Fitting an antibody to charged and hydrophobic surfaces on a DUF1659 protein

A surface that sets charged side chains beside hydrophobic ones asks a binder to pair the charges and cover the nonpolar groups within the same small space. This is the problem posed by a DUF1659 domain-containing protein from Thermotogota, where the site spans a basic strand and a helical face. The binder is an antibody Fv, numbered sequentially along each chain. All structures here are computed, and each change in binding reflects how a model judges the predicted interface, with nothing measured.

Target sequence: MGLNDPVNVDLTQKVAVLILDTGVLKNEKPVLKRIRFPVLSTATNQQVYDAAYALAEYTEYSVYDIEIQNMDSLDPID

Starting design: VH: EVQLQQSGPVLVKPGASVKISCKASGYTFTDSFMHWVRQSNGKSLEWIGRIDPEDGEASYKHNFKDKASLTVDKSSSTAYMELHSLTSEDSAVYYCARLLLSYWGQGTTLTVSS VL: QAVVTQESALTTSPGETVTLTCRSSTGAVTEATPANWVQEKPDHLFTGLIAGTSIQLPGVPARFSGSLIGDKAALTITGAQTEDEAIYFCALWIDKEFVFGGGTKLTVL

Predicted complex (target, then binder):
Amino acid sequence: MGLNDPVNVDLTQKVAVLILDTGVLKNEKPVLKRIRFPVLSTATNQQVYDAAYALAEYTEYSVYDIEIQNMDSLDPID
Amino acid sequence: EVQLQQSGPVLVKPGASVKISCKASGYTFTDSFMHWVRQSNGKSLEWIGRIDPEDGEASYKHNFKDKASLTVDKSSSTAYMELHSLTSEDSAVYYCARLLLSYWGQGTTLTVSS
Amino acid sequence: QAVVTQESALTTSPGETVTLTCRSSTGAVTEATPANWVQEKPDHLFTGLIAGTSIQLPGVPARFSGSLIGDKAALTITGAQTEDEAIYFCALWIDKEFVFGGGTKLTVL
């Protein structure tokens, strides 16, 4: 296995990052909270987006932003 | 591997206070809220409250507001629950749980007996 | 104070689909009162299955799904297995608090 071998991408980890606006300002910038939720590696971007909004219901805060963190392996094609 | 290791069983008299610990490992302690739940008589579950380990902000079920105090120590990745003015009705198994009740500690048995 | 009600017991067989329900005394379960499902196995082994009514947590077998059915939250096990014999608790997030149901004992014969 070496340079220029063809590879598959194997997504092994997906984490949704729910970024919440506390409604508080500090130095004229919003104070944010970040909550990380592991999700199924097969979850689509729309499923993560919808899940993040559903999980925000457990808080008093509004959704400021939603991010996805992916961790992938590169495996050679046999 | 995520682990939540709780302190051992406690036997106390009515009126006492106790402090139960929950040491987290296998994940970043500040990534998610820590919840506390109790199970009485091996059946009913009651949510006690939760704490944000990042800033120590806690919220409580209304009937536990004067019963429980939640704290964290970020340097040791440990959450604490202090229970006050114990009565026999507080005898239960107490659990910590992370990530919206997804991962649970092994439980801490509290017995309040005169 | 809200009361959350679950079936006390259900019996199923391996390979069957079974649905557990979770009802609130204060009204319909909605996206604003999200549901959690937690499994208790012998010796106080608790595992979360579902959060946010329908979000399956990583490491949970695909046969477990959560939904709203009518005015209730539901946990569906599609193709039940013998190791699914357990007690299943629902918790609803109502007025900034979790309220647990009494649990459903699922028997798989």
């Amino acid at each position: 296995m070496g340079l220029n071998d063809p590879v598959n991408v194997d997504l092994t980890q997906k984490v949704a990052v729910l970024i919440l606006d506390t409604g508080v300002l500090k130095n004229e910038k919003p104070v944010l909270k970040r909550i990380r939720f592991p999700v199924l590696s097969t979850a689509t971007n729309q499923q993560v987006y919808d899940a993040a909004y559903a999980l925000a219901e457990y808080t008093e805060y509004s959704v400021y932003d939603i991010e996805i963190q992916n961790m992938d392996s590169l495996d050679p094609i046999d | 591997e995520v682990q939540l290791q709780q302190s051992g069983p406690v036997l106390v008299k009515p009126g006492a206070s106790v402090k139960i610990s929950c040491k987290a490992s296998g994940y970043t302690f500040t990534d998610s809220f820590m919840h506390w739940v109790r199970q009485s008589n091996g059946k009913s579950l009651e949510w006690i409250g939760r704490i944000d380990p990042e800033d120590g902000e806690a919220s409580y079920k209304h009937n536990f507001k004067d019963k429980a105090s939640l704290t964290v120590d970020k340097s040791s990745s440990t959450a604490y629950m202090e229970l006050h003015s114990l009565t026999s009705e507080d005898s239960a198994v107490y659990y910590c749980a992370r990530l919206l009740l997804s991962y649970w500690g092994q439980g801490t048995t509290l017995t309040v007996s005169s | 104070q809200a009361v959350v009600t679950q079936e006390s017991a259900l019996t199923t067989s391996p390979g069957e689909t079974v649905t557990l329900t979770c009802r609130s005394s204060t009204g319909a379960v909605t996206e604003a009162t999200p549901a959690n499902w937690v499994q208790e196995k012998p010796d106080h082994l608790f595992t979360g299955l579902i959060a946010g009514t329908s979000i399956q947590l990583p490491g949970v077998p695909a046969r477990f799904s959560g939904s709203l059915i009518g005015d209730k939250a539901a946990l569906t096990i599609t193709g039940a297995q013998t190791e699914d014999e357990a007690i299943y608790f629902c918790a609803l997030w109502i007025d900034k608090e979790f309220v647990f149901g009494g649990g459903t004992k699922l028997t798989v014969l």

Initially, heavy-chain Asp52, Asp55 and Glu57 form salt bridges with target Lys33, and heavy-chain Asp31 pairs with target Arg36. Heavy-chain Phe33 and Leu99 cover the strand's hydrophobic residues. On the helix, target Tyr58 lies against heavy-chain Leu100 and light-chain Pro34, Trp93 and Phe98, and hydrogen-bonds with heavy-chain Arg50 and light-chain Asn36 and Gly52. Each mutant is made from, and compared with, the best design so far, called the working design.

Heavy-chain L100I + light-chain G52I is predicted to bind much more weakly. Ile100 keeps leucine's contacts with target Leu55 and Tyr58, while Ile52 retains the backbone hydrogen bond and adds packing on target Ala54, Leu55 and Tyr58. However, heavy-chain Leu99 loses target Phe37 and Pro38. A branched side chain where glycine had none may wedge the surfaces apart.

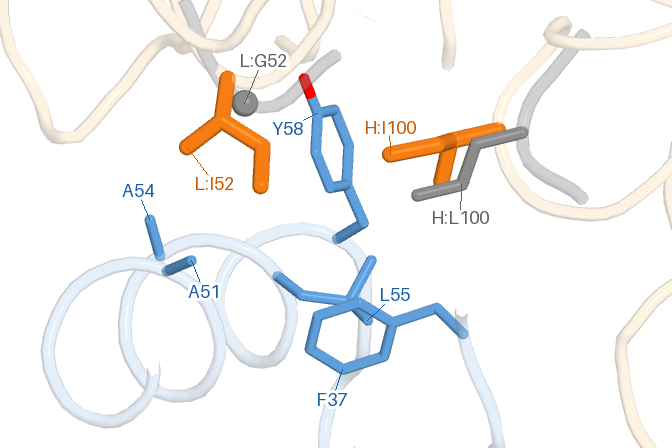
Light-chain G52I and heavy-chain L100I near target Ala54, Leu55 and Tyr58, with old side chains gray, new ones orange and target residues blue. Throughout, dashed lines are the polar contacts of just the one model drawn; a bond that most other predictions lack is treated as absent in the text.

Heavy-chain R50Y + light-chain T53S + I55E also gives much weaker predicted binding, and the model finds no reliable docking arrangement. Arg50 had hydrogen-bonded to the backbone of target Tyr58, which light-chain Thr53 only grazed. Light-chain Ile55 had covered target Ala51 and Leu55, a nonpolar patch that would poorly compensate glutamate for losing its water.

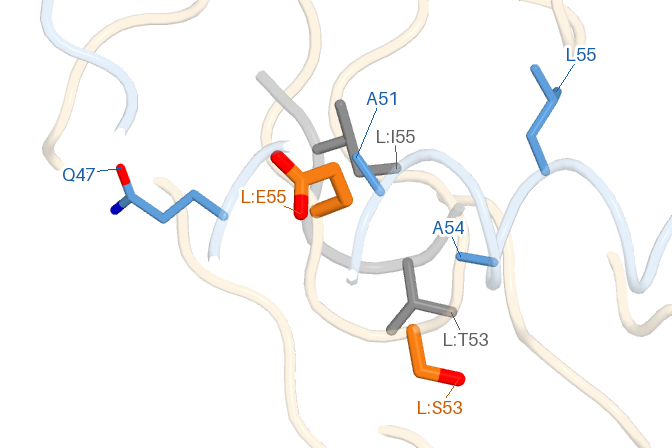
Light-chain I55E and T53S near target Ala51, Ala54 and Leu55.

With heavy-chain E57D + L99N + light-chain L57R, predicted binding is far weaker and the complex cannot be placed with confidence. Aspartate shortens the side chain that reached target Lys33 and Tyr61, and asparagine puts a polar amide where leucine covered target Phe37 and Pro38. Either could matter, as could the new charge near target Leu40.

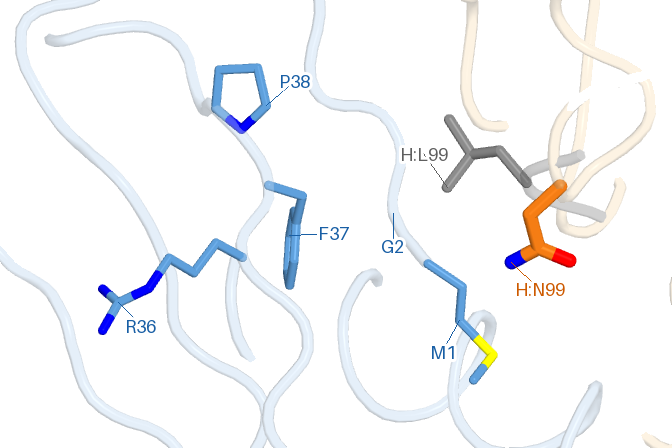
Heavy-chain L99N beside target Phe37 and Pro38.

Heavy-chain D31F + light-chain W93T is expected to bind far more weakly, again without a dependable structure. Phenylalanine cannot replace aspartate's salt bridge to target Arg36, and threonine offers little of the surface that tryptophan laid against target Tyr58.

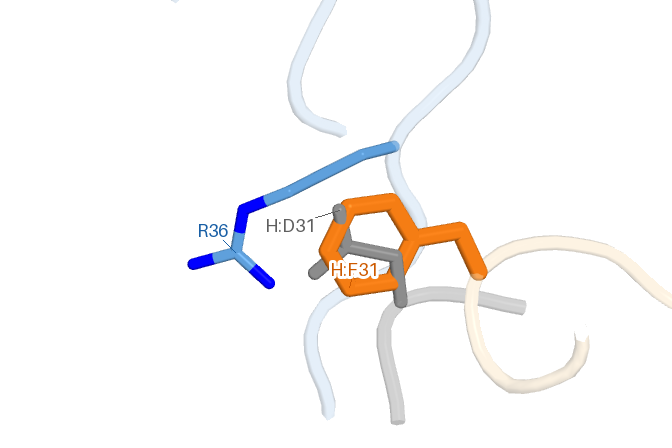
Heavy-chain D31F beside target Arg36.

For heavy-chain F33W + light-chain P34I, the prediction is much weaker binding, with the orientation unresolved. Phe33 had rested on target Ile35, and Pro34 on target Glu57 and Tyr58. Both replacements are hydrophobic, so the difficulty may be one of shape, since tryptophan needs more room and isoleucine lacks proline's backbone constraint.

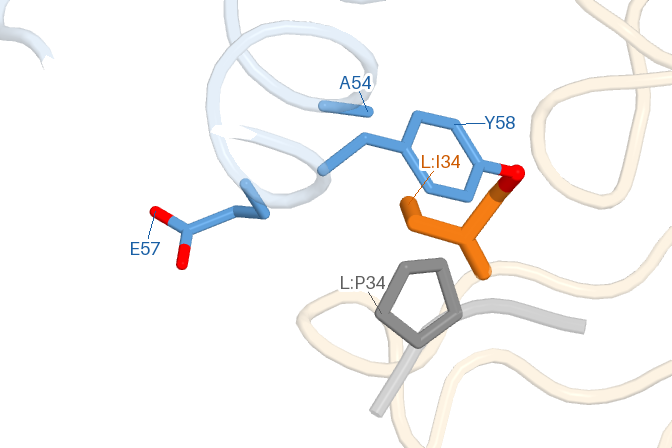
Light-chain P34I near target Glu57 and Tyr58.

Light-chain A51W + F98R is predicted to bind more weakly. Framework residue Ala51 scarcely reached the helix, whereas tryptophan lies against target Ala54, Leu55 and Tyr58. Arg98 still meets Tyr58, but the antibody shifts, breaking the heavy-chain Asp31 salt bridge and Arg50 hydrogen bond. The added bulk may buy local contact at the expense of the wider fit.

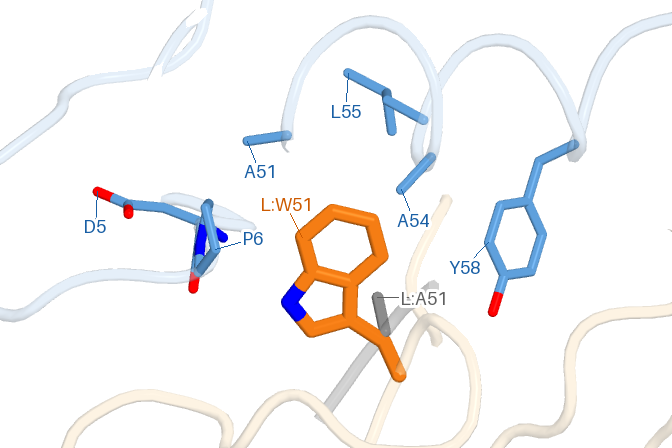
Light-chain A51W near target Ala54, Leu55 and Tyr58.

Much weaker binding is predicted for light-chain G52L + L57N, which yields no trustworthy complex. Leu57 had only brushed target Leu40, while Gly52 was close enough to target Tyr58 to hydrogen-bond through its backbone. As with isoleucine earlier, crowding at position 52 is a plausible cause, although neither mutation appears alone.

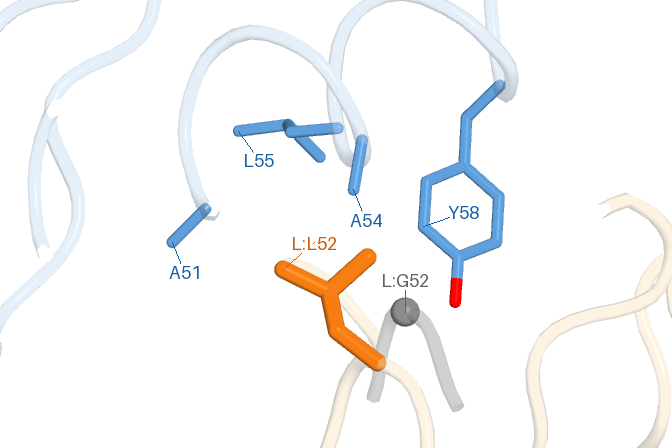
Light-chain G52L near target Ala54, Leu55 and Tyr58.

Heavy-chain F33I + L99G + light-chain A51T is modelled as binding much more weakly, and its placement is uncertain. The mutations remove the aromatic ring that met target Ile35 and the whole side chain that met target Phe37 and Pro38. This probably leaves the strand poorly covered, while the effect of threonine near the helix is unknown.

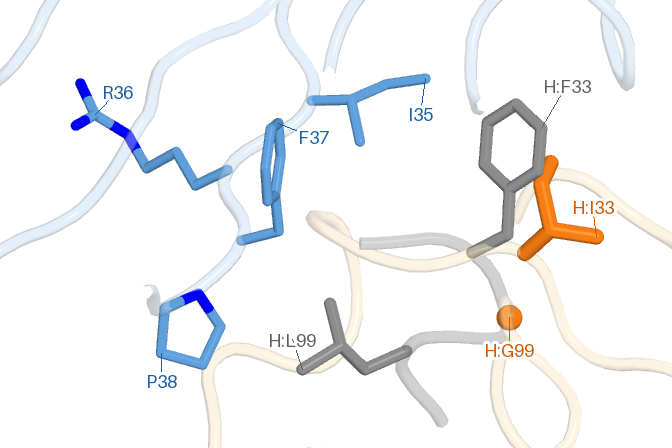
Heavy-chain L99G and F33I near target Ile35, Phe37 and Pro38.

Heavy-chain L99W + light-chain Q56W leaves predicted binding about the same. Trp99 keeps target Phe37 and exchanges Pro38 for Ile35 and Leu55, suggesting room for a large hydrophobic group. Trp56 loses glutamine's contact with target Leu40, and light-chain Pro58 leaves target Pro38 and Val39. Gains and losses may cancel, and the starting sequence remains the working design.

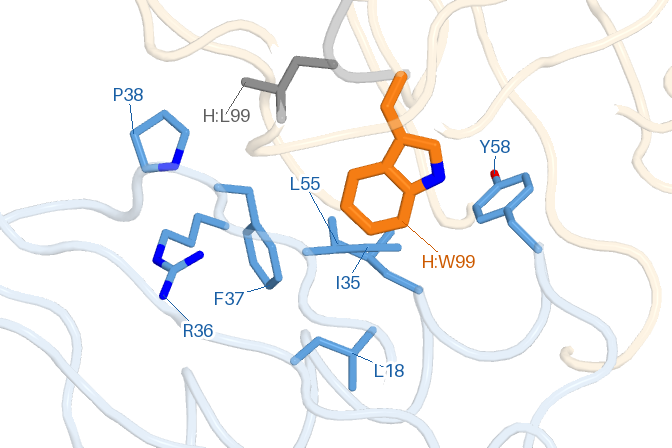
Heavy-chain L99W among target Ile35, Phe37, Pro38 and Leu55.

Heavy-chain D31E + L100P is predicted to bind more tightly and becomes the working design. Glu31 preserves the salt bridge and backbone hydrogen bond with target Arg36 and, being a methylene longer, also pairs with target Arg34. Pro100 keeps target Tyr58 but gives up Leu55, and heavy-chain Glu54 replaces Glu57 as a partner of target Lys33. The extra reach of Glu31 is an attractive explanation, though proline may contribute by shaping its loop.

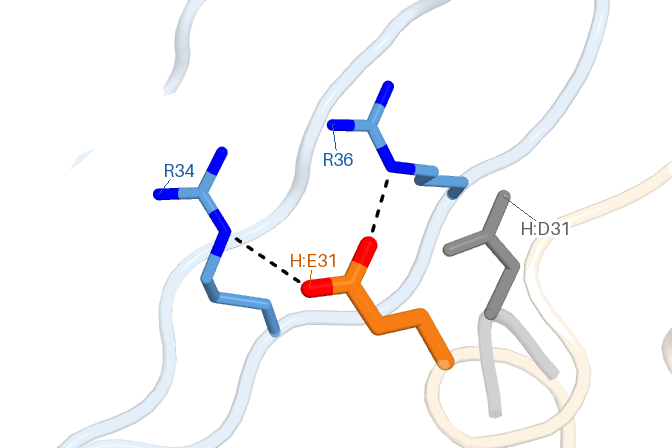
Heavy-chain D31E beside target Arg34 and Arg36.

Against this working design, heavy-chain P100F + light-chain F98I is predicted to bind far more weakly. Phe100 extends beyond target Tyr58 to Ile35 and Leu55, but Ile98 no longer holds Tyr58, and heavy-chain Glu31 loses its salt bridges. The relocated aromatic ring may disturb the alignment along the strand.

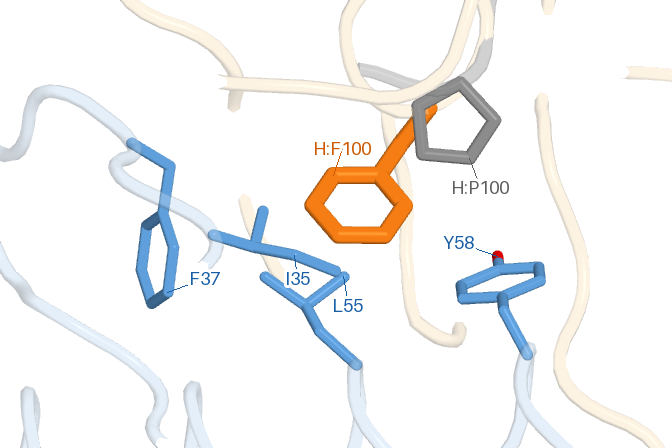
Heavy-chain P100F near target Ile35, Leu55 and Tyr58.

Predicted binding becomes much weaker with heavy-chain E31D + S32D + light-chain K96L. Asp31 still pairs with target Arg36 but loses Arg34 and the backbone hydrogen bond. Asp32, replacing a serine without steady contact, only skims target Lys33 and Ile35. Leu96 forfeits the salt bridge that lysine makes with target Glu60 in the working design. Extra negative charge seems of little use unless it reaches a partner.

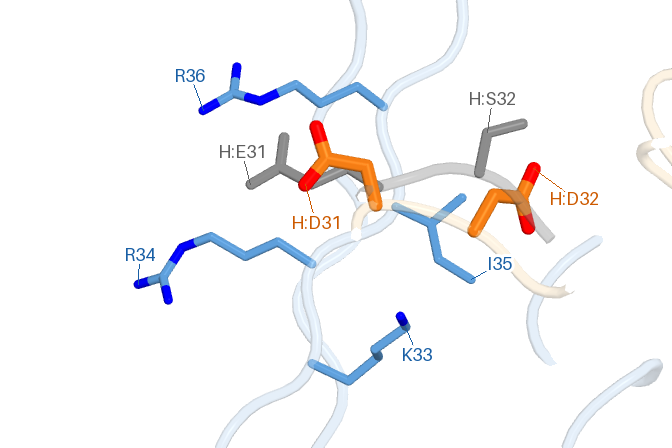
Heavy-chain E31D and S32D along target Lys33, Arg34, Ile35 and Arg36.

Heavy-chain R50W + E54Q + light-chain K96N is likewise expected to bind much more weakly. Trp50 loses the hydrogen bond to the backbone of target Tyr58, while Gln54 and Asn96 give up salt bridges to target Lys33 and Glu60, respectively. Heavy-chain Glu57 returns to Lys33, but apparently cannot offset the removal of these charged side chains.

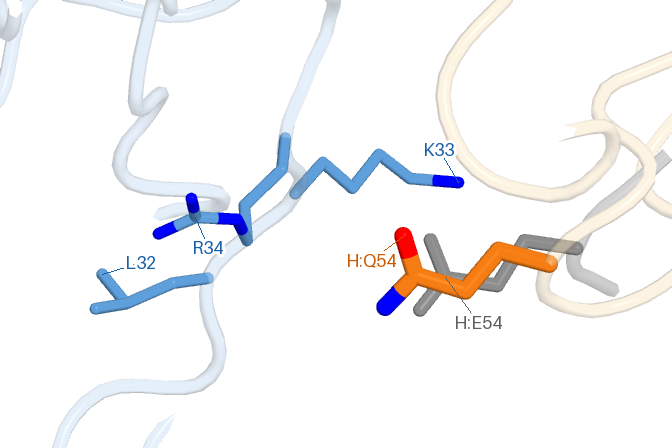
Heavy-chain E54Q near target Leu32, Lys33 and Arg34.

Tighter binding is predicted for heavy-chain D55W + P100E + light-chain E31S, which becomes the working design. Trp55 trades a salt bridge for packing against target Thr22, Val31 and Lys33. That lysine still pairs with heavy-chain Asp52 and gains a hydrogen bond to the backbone of heavy-chain Thr30. Glu100 meets target Tyr58 as proline did. Light-chain Ser31 remains marginally in contact with target Glu57, perhaps relieving repulsion between acids. Tryptophan makes the most visible change, but its contribution cannot be separated from the others.

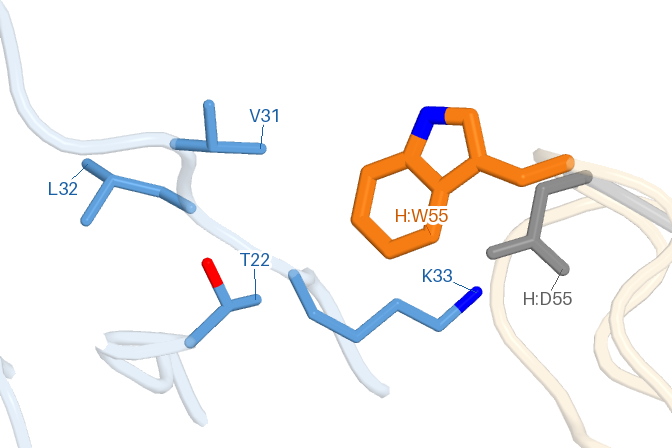
Heavy-chain D55W near target Thr22, Val31 and Lys33.

Heavy-chain E31M + Y103K + light-chain F98I is predicted to bind much more weakly. Met31 keeps the backbone hydrogen bond and lies against target Arg34 and Arg36, but cannot form salt bridges, suggesting that length without charge is insufficient. Lys103 loses tyrosine's faint contact with target Pro38. Ile98 again fails to hold target Tyr58, which heavy-chain Glu100 also leaves, so the cost may be shared between strand and helix.

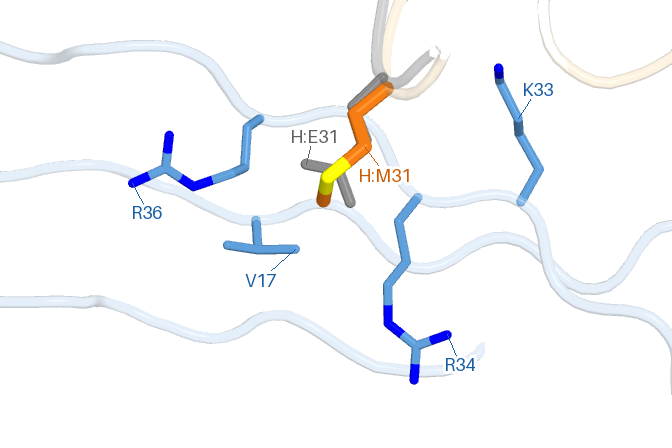
Heavy-chain E31M beside target Arg34 and Arg36.

The best design overall carries heavy-chain D31E + D55W + L100E + light-chain E31S. It is predicted to bind much more tightly than the starting design, with a confidently modelled interface.

Final design: VH: EVQLQQSGPVLVKPGASVKISCKASGYTFTESFMHWVRQSNGKSLEWIGRIDPEWGEASYKHNFKDKASLTVDKSSSTAYMELHSLTSEDSAVYYCARLELSYWGQGTTLTVSS VL: QAVVTQESALTTSPGETVTLTCRSSTGAVTSATPANWVQEKPDHLFTGLIAGTSIQLPGVPARFSGSLIGDKAALTITGAQTEDEAIYFCALWIDKEFVFGGGTKLTVL

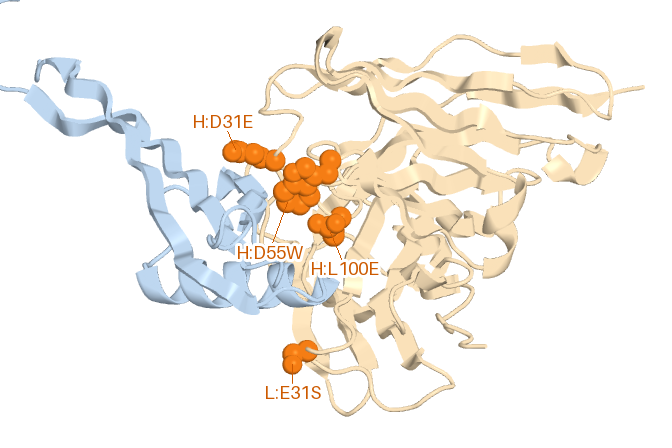
The final complex, with the target pale blue, the binder pale orange and side chains that differ from the start as orange spheres.

Because every mutant combines mutations, the preferences at individual positions remain inferences. Along the basic strand, the predictions favor glutamate at heavy-chain 31, long enough to pair with target Arg34 and Arg36. Around target Lys33, they favor an acid at heavy-chain 52 and tryptophan at heavy-chain 55, covering the lysine and its neighbors. The strand's nonpolar residues suit heavy-chain Phe33 and leucine or tryptophan at heavy-chain 99.

On the helix, the favored designs enclose target Tyr58 with light-chain Pro34, Trp93 and Phe98, and keep hydrogen bonds from heavy-chain Arg50 and light-chain Asn36 and Gly52. Heavy-chain 100 accommodates leucine, proline or glutamate. Light-chain Ile55 supplies hydrophobic cover, and light-chain Lys96 supplies a positive charge for target Glu60. The predictions disfavor adding bulk at light-chain 51 or 52, replacing the aromatic rings around Tyr58, making heavy-chain 99 small or polar, and removing the charge at heavy-chain 31 or 50 or light-chain 96. Added packing appears useful only when the antibody can still meet both strand and helix.